Shaping a minibinder against a bacterial helix-turn-helix protein

The starting design is a 73-residue helical minibinder with no reliably predicted position on its target, a bacterial helix-turn-helix domain-containing protein.

Target sequence: MNMLAHRHLPPTPQDAAIARVSGQALSRFAQARAPLKLRVTDSEQMEPIELPAGAVSLLMEILEAMAAGRGVTIIPENAELSTVQAAEVLNVSRPFLIKLLEDGAIPHRKVGKHRRVRMEDVMSYKAAIDTEREAALDQLAADAQEQDMGYRSK

Starting design: MEEEERRRRERERMRRFLRRHLNELIILKRHPNKEEFEELLREVKRMMKRNGNGPGFRIFYKKLLKTYKEMFQ

Backbone model:
């Protein structure tokens, strides 16, 4: 089994198109935040399959990423991440992450020469910065439009 | 039509660059590190030279310089 091929395979354009349609069709059920009952049309299974609300939410995240042409890696909350994986989750460079860990911003431990970071600690830190980033992007877009002006009615 | 798609691709490229470097800026404001902030400044300035002087890059760079001065005077 090749773990690298599993982690970094982007969807084909066909898979991205399927994911886009499927995501659109399922989006309202994910918004309900309730279990979802499904029936598989290619089997003689008579009773519906039930997905917990959390699994529906994860499925939607997967479909959205695939629709955008991105590969997906799923890592459980109880896992420990390498520095490479943690940097990918936070969307920063690996050297930047290592310095962040050494400054004590996120708990970590060493196993031999390697640093390990708990997934739950990385996600907690990520949640803290996500809202600030989106607000900053919105402000930068507004400021850029203002500086790229012609005349405006108001 | 070709110009419209080119502009769209340029905006997407700019947003992707900004998302990464905004994460680094936000983290640097929480955990100041002068050397890493200076590296961020160099990287954004290099990108401005490569991609022209678009308003988004200019505003972001000015914001970085202002923040740097406030943090490390």
């Amino acid at each position: 089994m090749n773990m690298l091929a599993h982690r970094h395979l982007p969807p084909t354009p066909q898979d991205a198109a399927i994911a886009r349609v499927s995501g659109q069709a399922l989006s309202r059920f994910a918004q309900a935040r309730a279990p979802l009952k499904l029936r598989v049309t290619d089997s003689e299974q008579m009773e519906p399959i039930e997905l917990p609300a959390g699994a529906v939410s994860l499925l939607m995240e997967i479909l959205e990423a695939m629709a955008a042409g991105r590969g997906v890696t799923i890592i459980p909350e109880n896992a420990e991440l390498s520095t490479v994986q943690a940097a990918e989750v936070l969307n920063v460079s690996r050297p930047f992450l290592i310095k962040l860990l050494e400054d004590g911003a996120i708990p970590h431990r060493k196993v031999g020469k390697h640093r390990r970071v708990r997934m739950e600690d990385v996600m907690s830190y990520k949640a803290a910065i996500d809202t600030e980033r989106e607000a900053a992007l919105d402000q930068l877009a507004a400021d850029a439009q203002e500086q790229d002006m012609g005349y405006r009615s108001k | 039509m070709e110009e419209e798609e080119r502009r769209r691709r340029e905006r997407e490229r700019m947003r992707r660059f900004l998302r990464r470097h905004l994460n680094e800026l936000i983290i640097l404001k929480r955990h100041p590190n002068k050397e890493e902030f200076e590296e961020l400044l160099r990287e954004v300035k290099r990108m401005m030279k490569r991609n022209g002087n678009g308003p988004g890059f200019r505003i972001f760079y000015k914001k970085l310089l202002k923040t740097y001065k406030e943090m490390f005077q």

All structures and binding effects here come from calculation, not experiment. Each variant is compared with the template, the best design so far. Swaps are always in the binder, and residues numbered 90 or above belong to the target.

What happens with Asn33→Tyr? The variant is predicted to bind worse. Neither the small amide nor the aromatic ring at this loop position gives a settled pose, so contacts cannot explain the difference. The starting design remains the template.

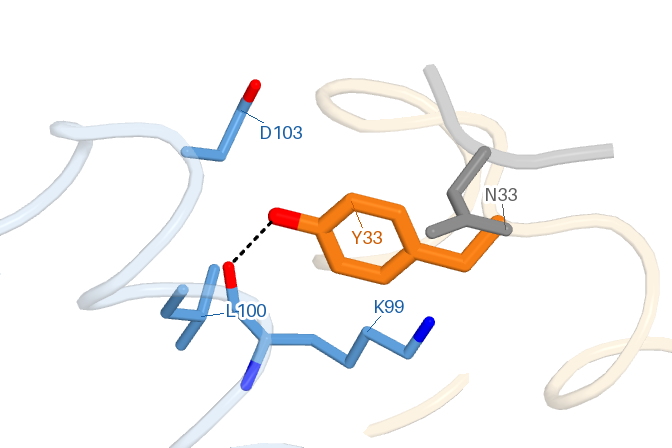
Asn33→Tyr near Lys99, Leu100 and Asp103, with the old side chain gray, the new one orange and target residues blue. In every panel, a dashed line is a polar contact in that particular model; a bond that most other predictions lack is treated as absent in the text.

What about Arg7→Glu + Asn23→Ser + Ile27→Met + Ile59→Val? The modelled interface improves, and a definite pose appears. In the first helix, Met27 lies against the target's Val92, Phe96, Leu100, Tyr125 and Ile129, a hydrophobic patch that plausibly suits its flexible, nonpolar chain. Ser23 hydrogen-bonds to Arg133, Val59 in the third helix meets Asp143 and Ala144, and Glu7 has no lasting contact. No swap can take sole credit, and all four enter the template.

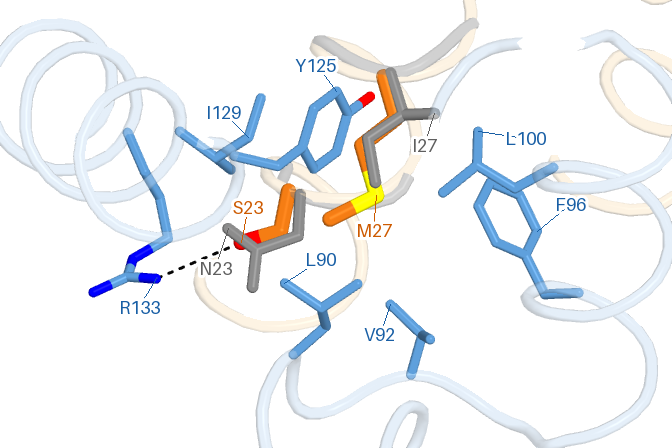
Ile27→Met and Asn23→Ser with target residues including Val92, Phe96, Tyr125, Ile129 and Arg133.

How does Pro55→Ile fare? It is predicted to bind far worse. Pro55, early in the third helix, rests against the target's Asp148, whereas the isoleucine variant has no dependable pose. Proline's rigid ring may help define the start of that helix, and it stays.

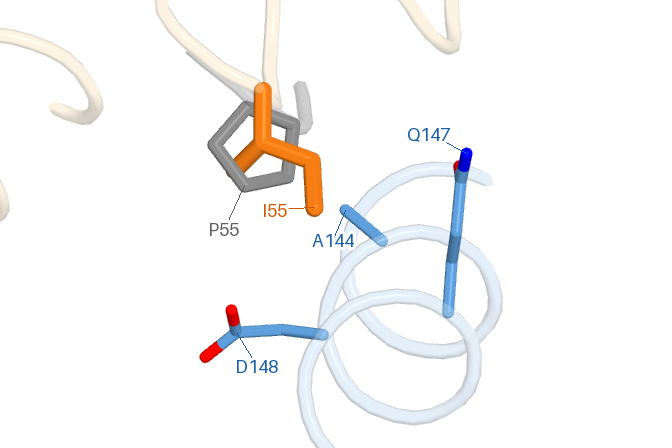
Pro55→Ile laid onto the earlier design's pose, near Ala144, Gln147 and Asp148.

What comes of Arg15→Leu + Asn33→Leu + Arg46→Glu + Gly52→Pro? The modelled interface deteriorates sharply, and the pose becomes uncertain. In the template, Arg15 grazes the target's Leu137 and Asn33 hydrogen-bonds to Asp103, which leucine's side chain cannot do. Arg46 and Gly52 have no regular partners, though proline could strain the loop at 52. The cause cannot be singled out, and none is kept.

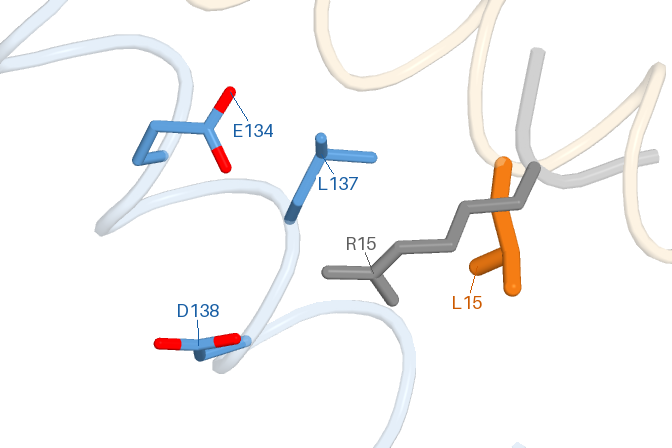
Arg15→Leu laid onto the earlier design's pose, near Glu134, Leu137 and Asp138.

And Arg58→Gly + Lys62→Arg, both in the third helix? This pair is predicted to bind worse and is dropped. Arg58 has no stable contact in this template and Lys62 only brushes the target's Gln147, yet the variant lacks a clear pose. Glycine may loosen the helix, but the contacts offer little explanation.

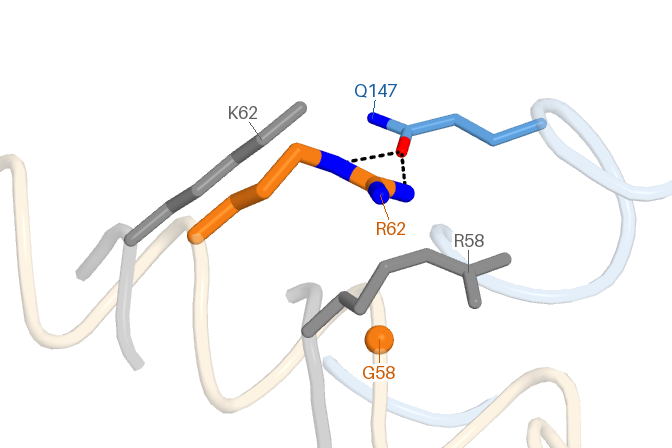
Lys62→Arg and Arg58→Gly with target Gln147.

What does Gly56→Ile do? The variant is predicted to bind better and becomes the template. Glycine in the third helix scarcely reaches the target's Ala144, while isoleucine nestles against Leu140, Ala141 and Ala144. It probably fills empty space over this nonpolar surface, outweighing the loss of the hydrogen bond between binder Asn33 and target Asp103.

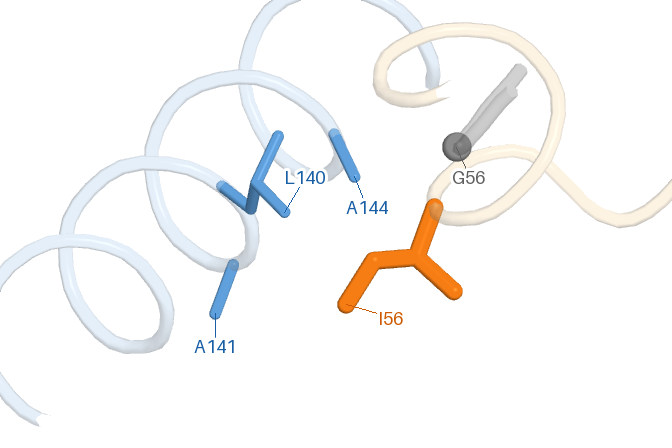
Gly56→Ile with target Leu140, Ala141 and Ala144.

Where does Glu24→Met + Asn33→Asp lead? The modelled interface improves greatly. Glu24 in the first helix has no steady partner, but Met24 covers the target's Val92 and Phe96, putting a greasy side chain on a greasy surface. Asp33 keeps asparagine's contact with Phe96 and adds Lys99, whose positive charge may suit it.

Nearby, binder His31 leaves Ala105, meets Phe96 and hydrogen-bonds to Asp103. Binder Arg20 reaches Asn91, while Arg30 loses touch with Ile129. The two swaps cannot be judged separately, and both join the template.

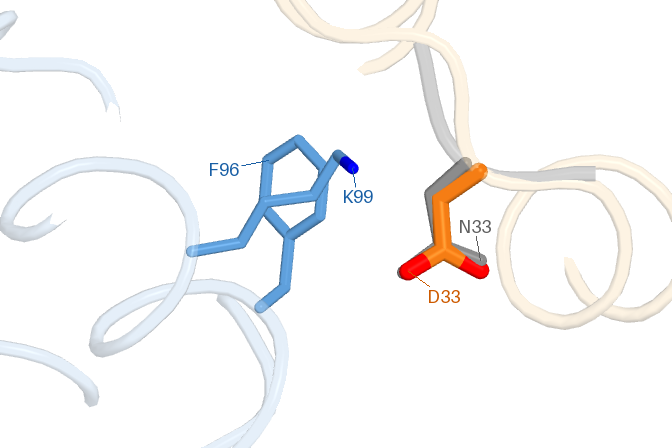
Asn33→Asp with target Phe96 and Lys99.

What is the effect of Arg19→Trp? Predicted binding is much worse. Arg19 in the first helix lies against the target's Arg133 and Leu137 and forms a salt bridge with Glu134. Tryptophan touches all three but cannot make the bridge. Binder Leu18 also loses Leu137, although Pro55 gains Ala144. The charge pair seems worth having even with the like charge of Arg133 close by, so arginine stays.

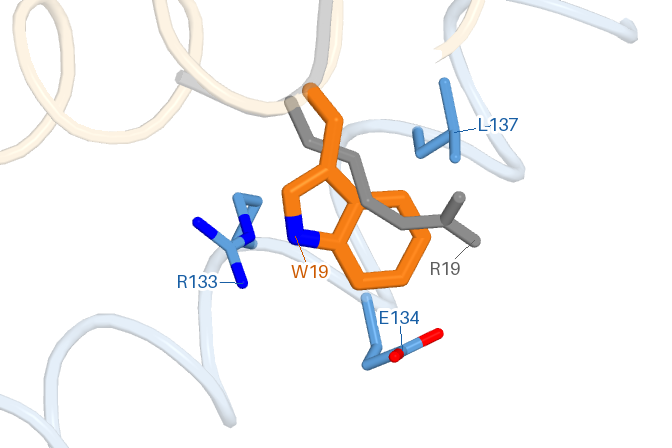
Arg19→Trp with target Arg133, Glu134 and Leu137.

How about Arg9→Glu + Asn51→His? The modelled interface is essentially unchanged. These positions, in the first and second helices, make no persistent target contact before or after, which may be why even a charge reversal passes unnoticed. The template stays as it is.

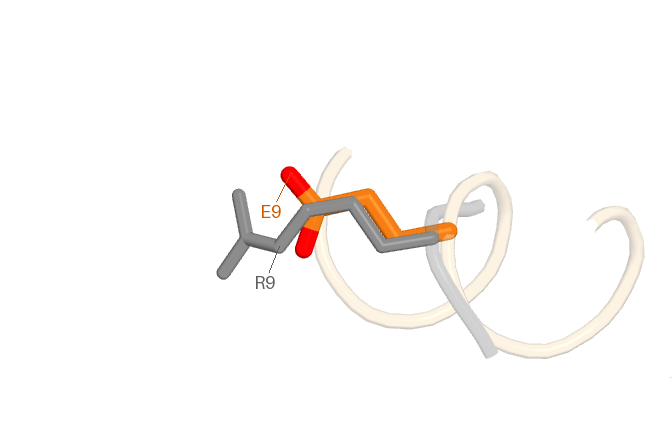
Arg9→Glu, with no target residue close enough to draw.

What follows from Met27→Trp + Ile56→Asn + Val59→Tyr + Lys63→Asn? The variant is predicted to bind far worse, has no settled pose and is discarded. In the template, Met27 sits on the target's Phe96 patch, Ile56 and Val59 share Leu140 and Ala144, and Lys63 forms a salt bridge with Asp143. Large rings may crowd positions 27 and 59, while the asparagines give up a nonpolar side chain and a charge. Any of these could contribute.

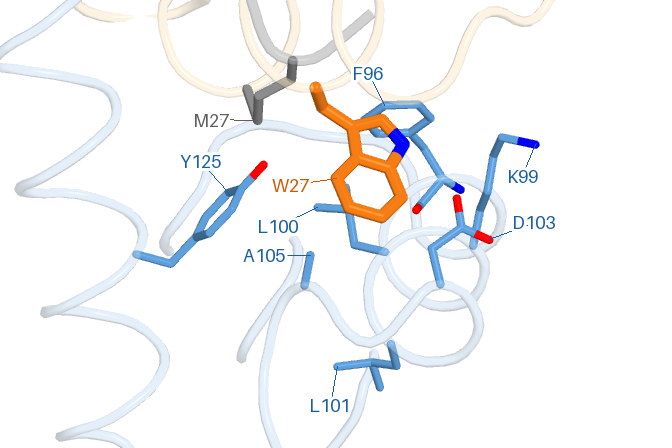
Met27→Trp laid onto the earlier design's pose, near target residues including Phe96, Leu100 and Tyr125.

What does Gln73→Glu bring? Predicted binding is about the same. Neither the amide nor the acid at the binder's tail engages the target consistently, so the added charge has no evident partner. The swap is not adopted.

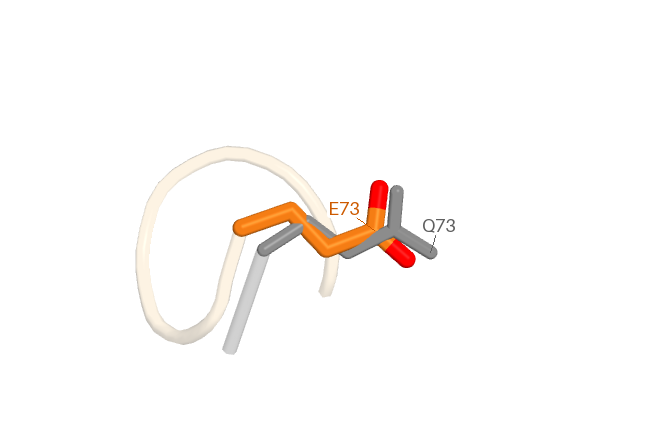
Gln73→Glu, with no target residue close enough to draw.

How does the design respond to Lys29→Ile? The modelled interface deteriorates severely, leaving no reliable pose. Lys29 has no sustained target contact, so no lost interaction accounts for this. Perhaps a branched hydrophobic residue disturbs this end of the first helix, or the positive charge helps from a distance. Lysine stays.

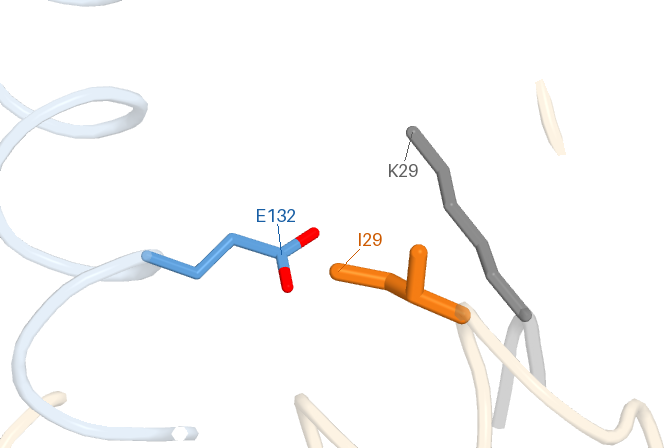
Lys29→Ile laid onto the earlier design's pose, near target Glu132.

What happens in the loop with Pro32→Gln? The variant is predicted to bind worse. Both residues hydrogen-bond through their backbone to the target's Lys99, so the contacts leave the decline unexplained. Proline may hold the loop in a useful shape, and it is retained.

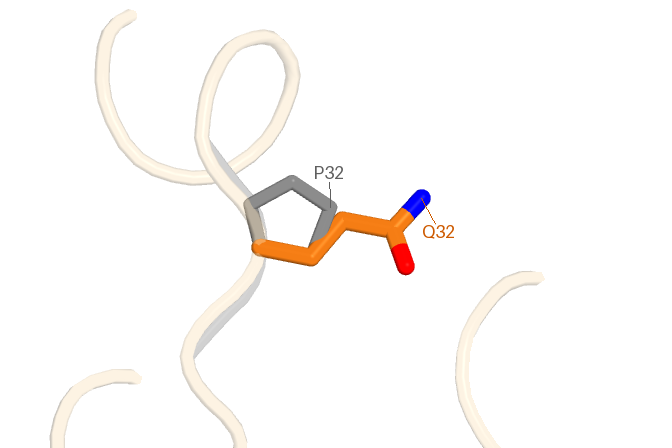
Pro32→Gln with the old binder laid onto the new pose and no target residue close enough to draw.

And Arg30→Glu + Glu36→Gln + Phe60→Arg + Lys62→His? Binding is predicted to be far worse, and the set is rejected. Arg30's salt bridge with the target's Glu132 disappears, leaving an acid where a base paired well. Phe60 rests on Leu140, which Arg60 hardly reaches, and His62 gives up a faint touch on Gln147. Gln36 preserves glutamate's hydrogen bond to Ser93 and contact with Phe96.

Elsewhere, binder Ile56 loses Leu140, Leu22 loses Arg133 and Arg20 loses Asn91, while His31 regains Ala105. The broken bridge and thinner cover on Leu140 are likely contributors, though neither is tested alone.

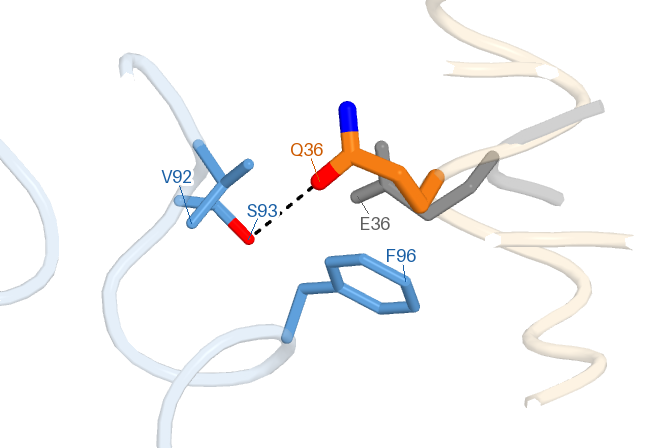
Glu36→Gln with target Val92, Ser93 and Phe96.

What comes of Arg19→Val + Leu22→Met + Met24→Arg + Pro32→Ile? The modelled interface deteriorates heavily, and no clear pose survives. Valine cannot reproduce Arg19's bridge to the target's Glu134, and Arg24 puts a charge where methionine covers Val92 and Phe96. Also replaced are Leu22, which lies against Arg133, Ala136 and Leu137, and the loop proline bonded to Lys99. The result fits the single swaps at 19 and 32 without isolating a cause, and none carries forward.

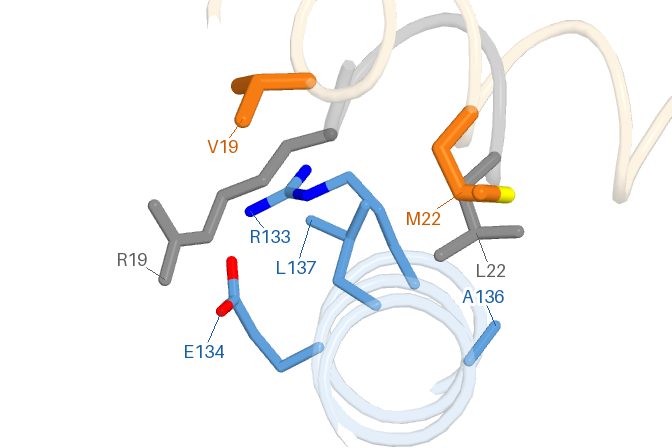
Leu22→Met and Arg19→Val with target Arg133, Glu134, Ala136 and Leu137.

What does Ser23→Pro do? It is predicted to bind worse. Serine's hydrogen bond to the target's Arg133 gives way to simple contact with Ile129 and Arg133. Binder Arg15, Leu22 and Pro55 gain contacts with Leu137, Leu140 and Ala144 respectively, while Arg20 loses Asn91. The missing hydrogen bond and a proline inside the first helix probably cost more than the extra contacts repay, so serine stays.

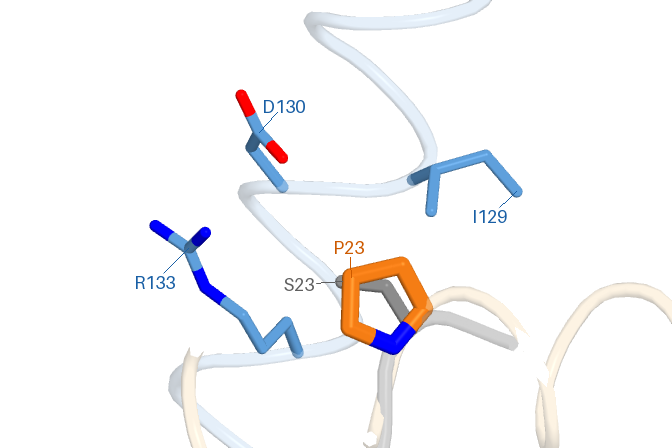
Ser23→Pro with target Ile129, Asp130 and Arg133.

The best design overall carries Arg7→Glu + Asn23→Ser + Glu24→Met + Ile27→Met + Asn33→Asp + Gly56→Ile + Ile59→Val. It is predicted to bind far better than the start, with a confidently modelled interface.

Final design: MEEEERERRERERMRRFLRRHLSMLIMLKRHPDKEEFEELLREVKRMMKRNGNGPIFRVFYKKLLKTYKEMFQ

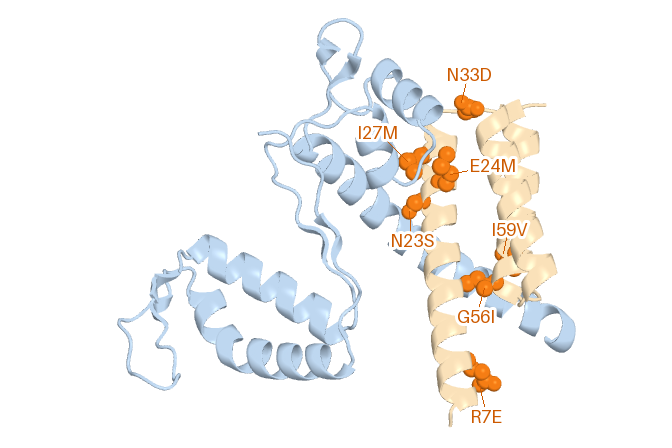
The final complex, with the target pale blue, the binder pale orange and side chains that differ from the start as orange spheres.

What, then, does this target want? The predictions favor nonpolar side chains over two patches. Binder Met24, Met27 and Leu28 cover the one around Phe96. Leu18, Leu22, Ile56, Val59 and Phe60 cover the stretch from Ala136 to Ala144, where isoleucine in place of glycine at 56 is the one gain traced to a single swap.

Around these patches, the models favor positive binder residues facing target acids: Arg19 with Glu134, Arg30 with Glu132, Lys63 with Asp143 and, in the final design, Arg58 with Asp148. Polar side chains supply hydrogen bonds, from Ser23 to Arg133, His31 to Asp103 and Glu36 to Ser93, while Asp33 sits beside Lys99.

The predictions argue against trading Arg19's charge for bulk, putting proline at 23, or replacing Pro32, Pro55 or Lys29, even though that lysine has no steady contact. Less certainly, since these swaps come in groups, they discourage charged or polar residues at 24, 56 and 60, an acid at 30, and large rings at 27 and 59.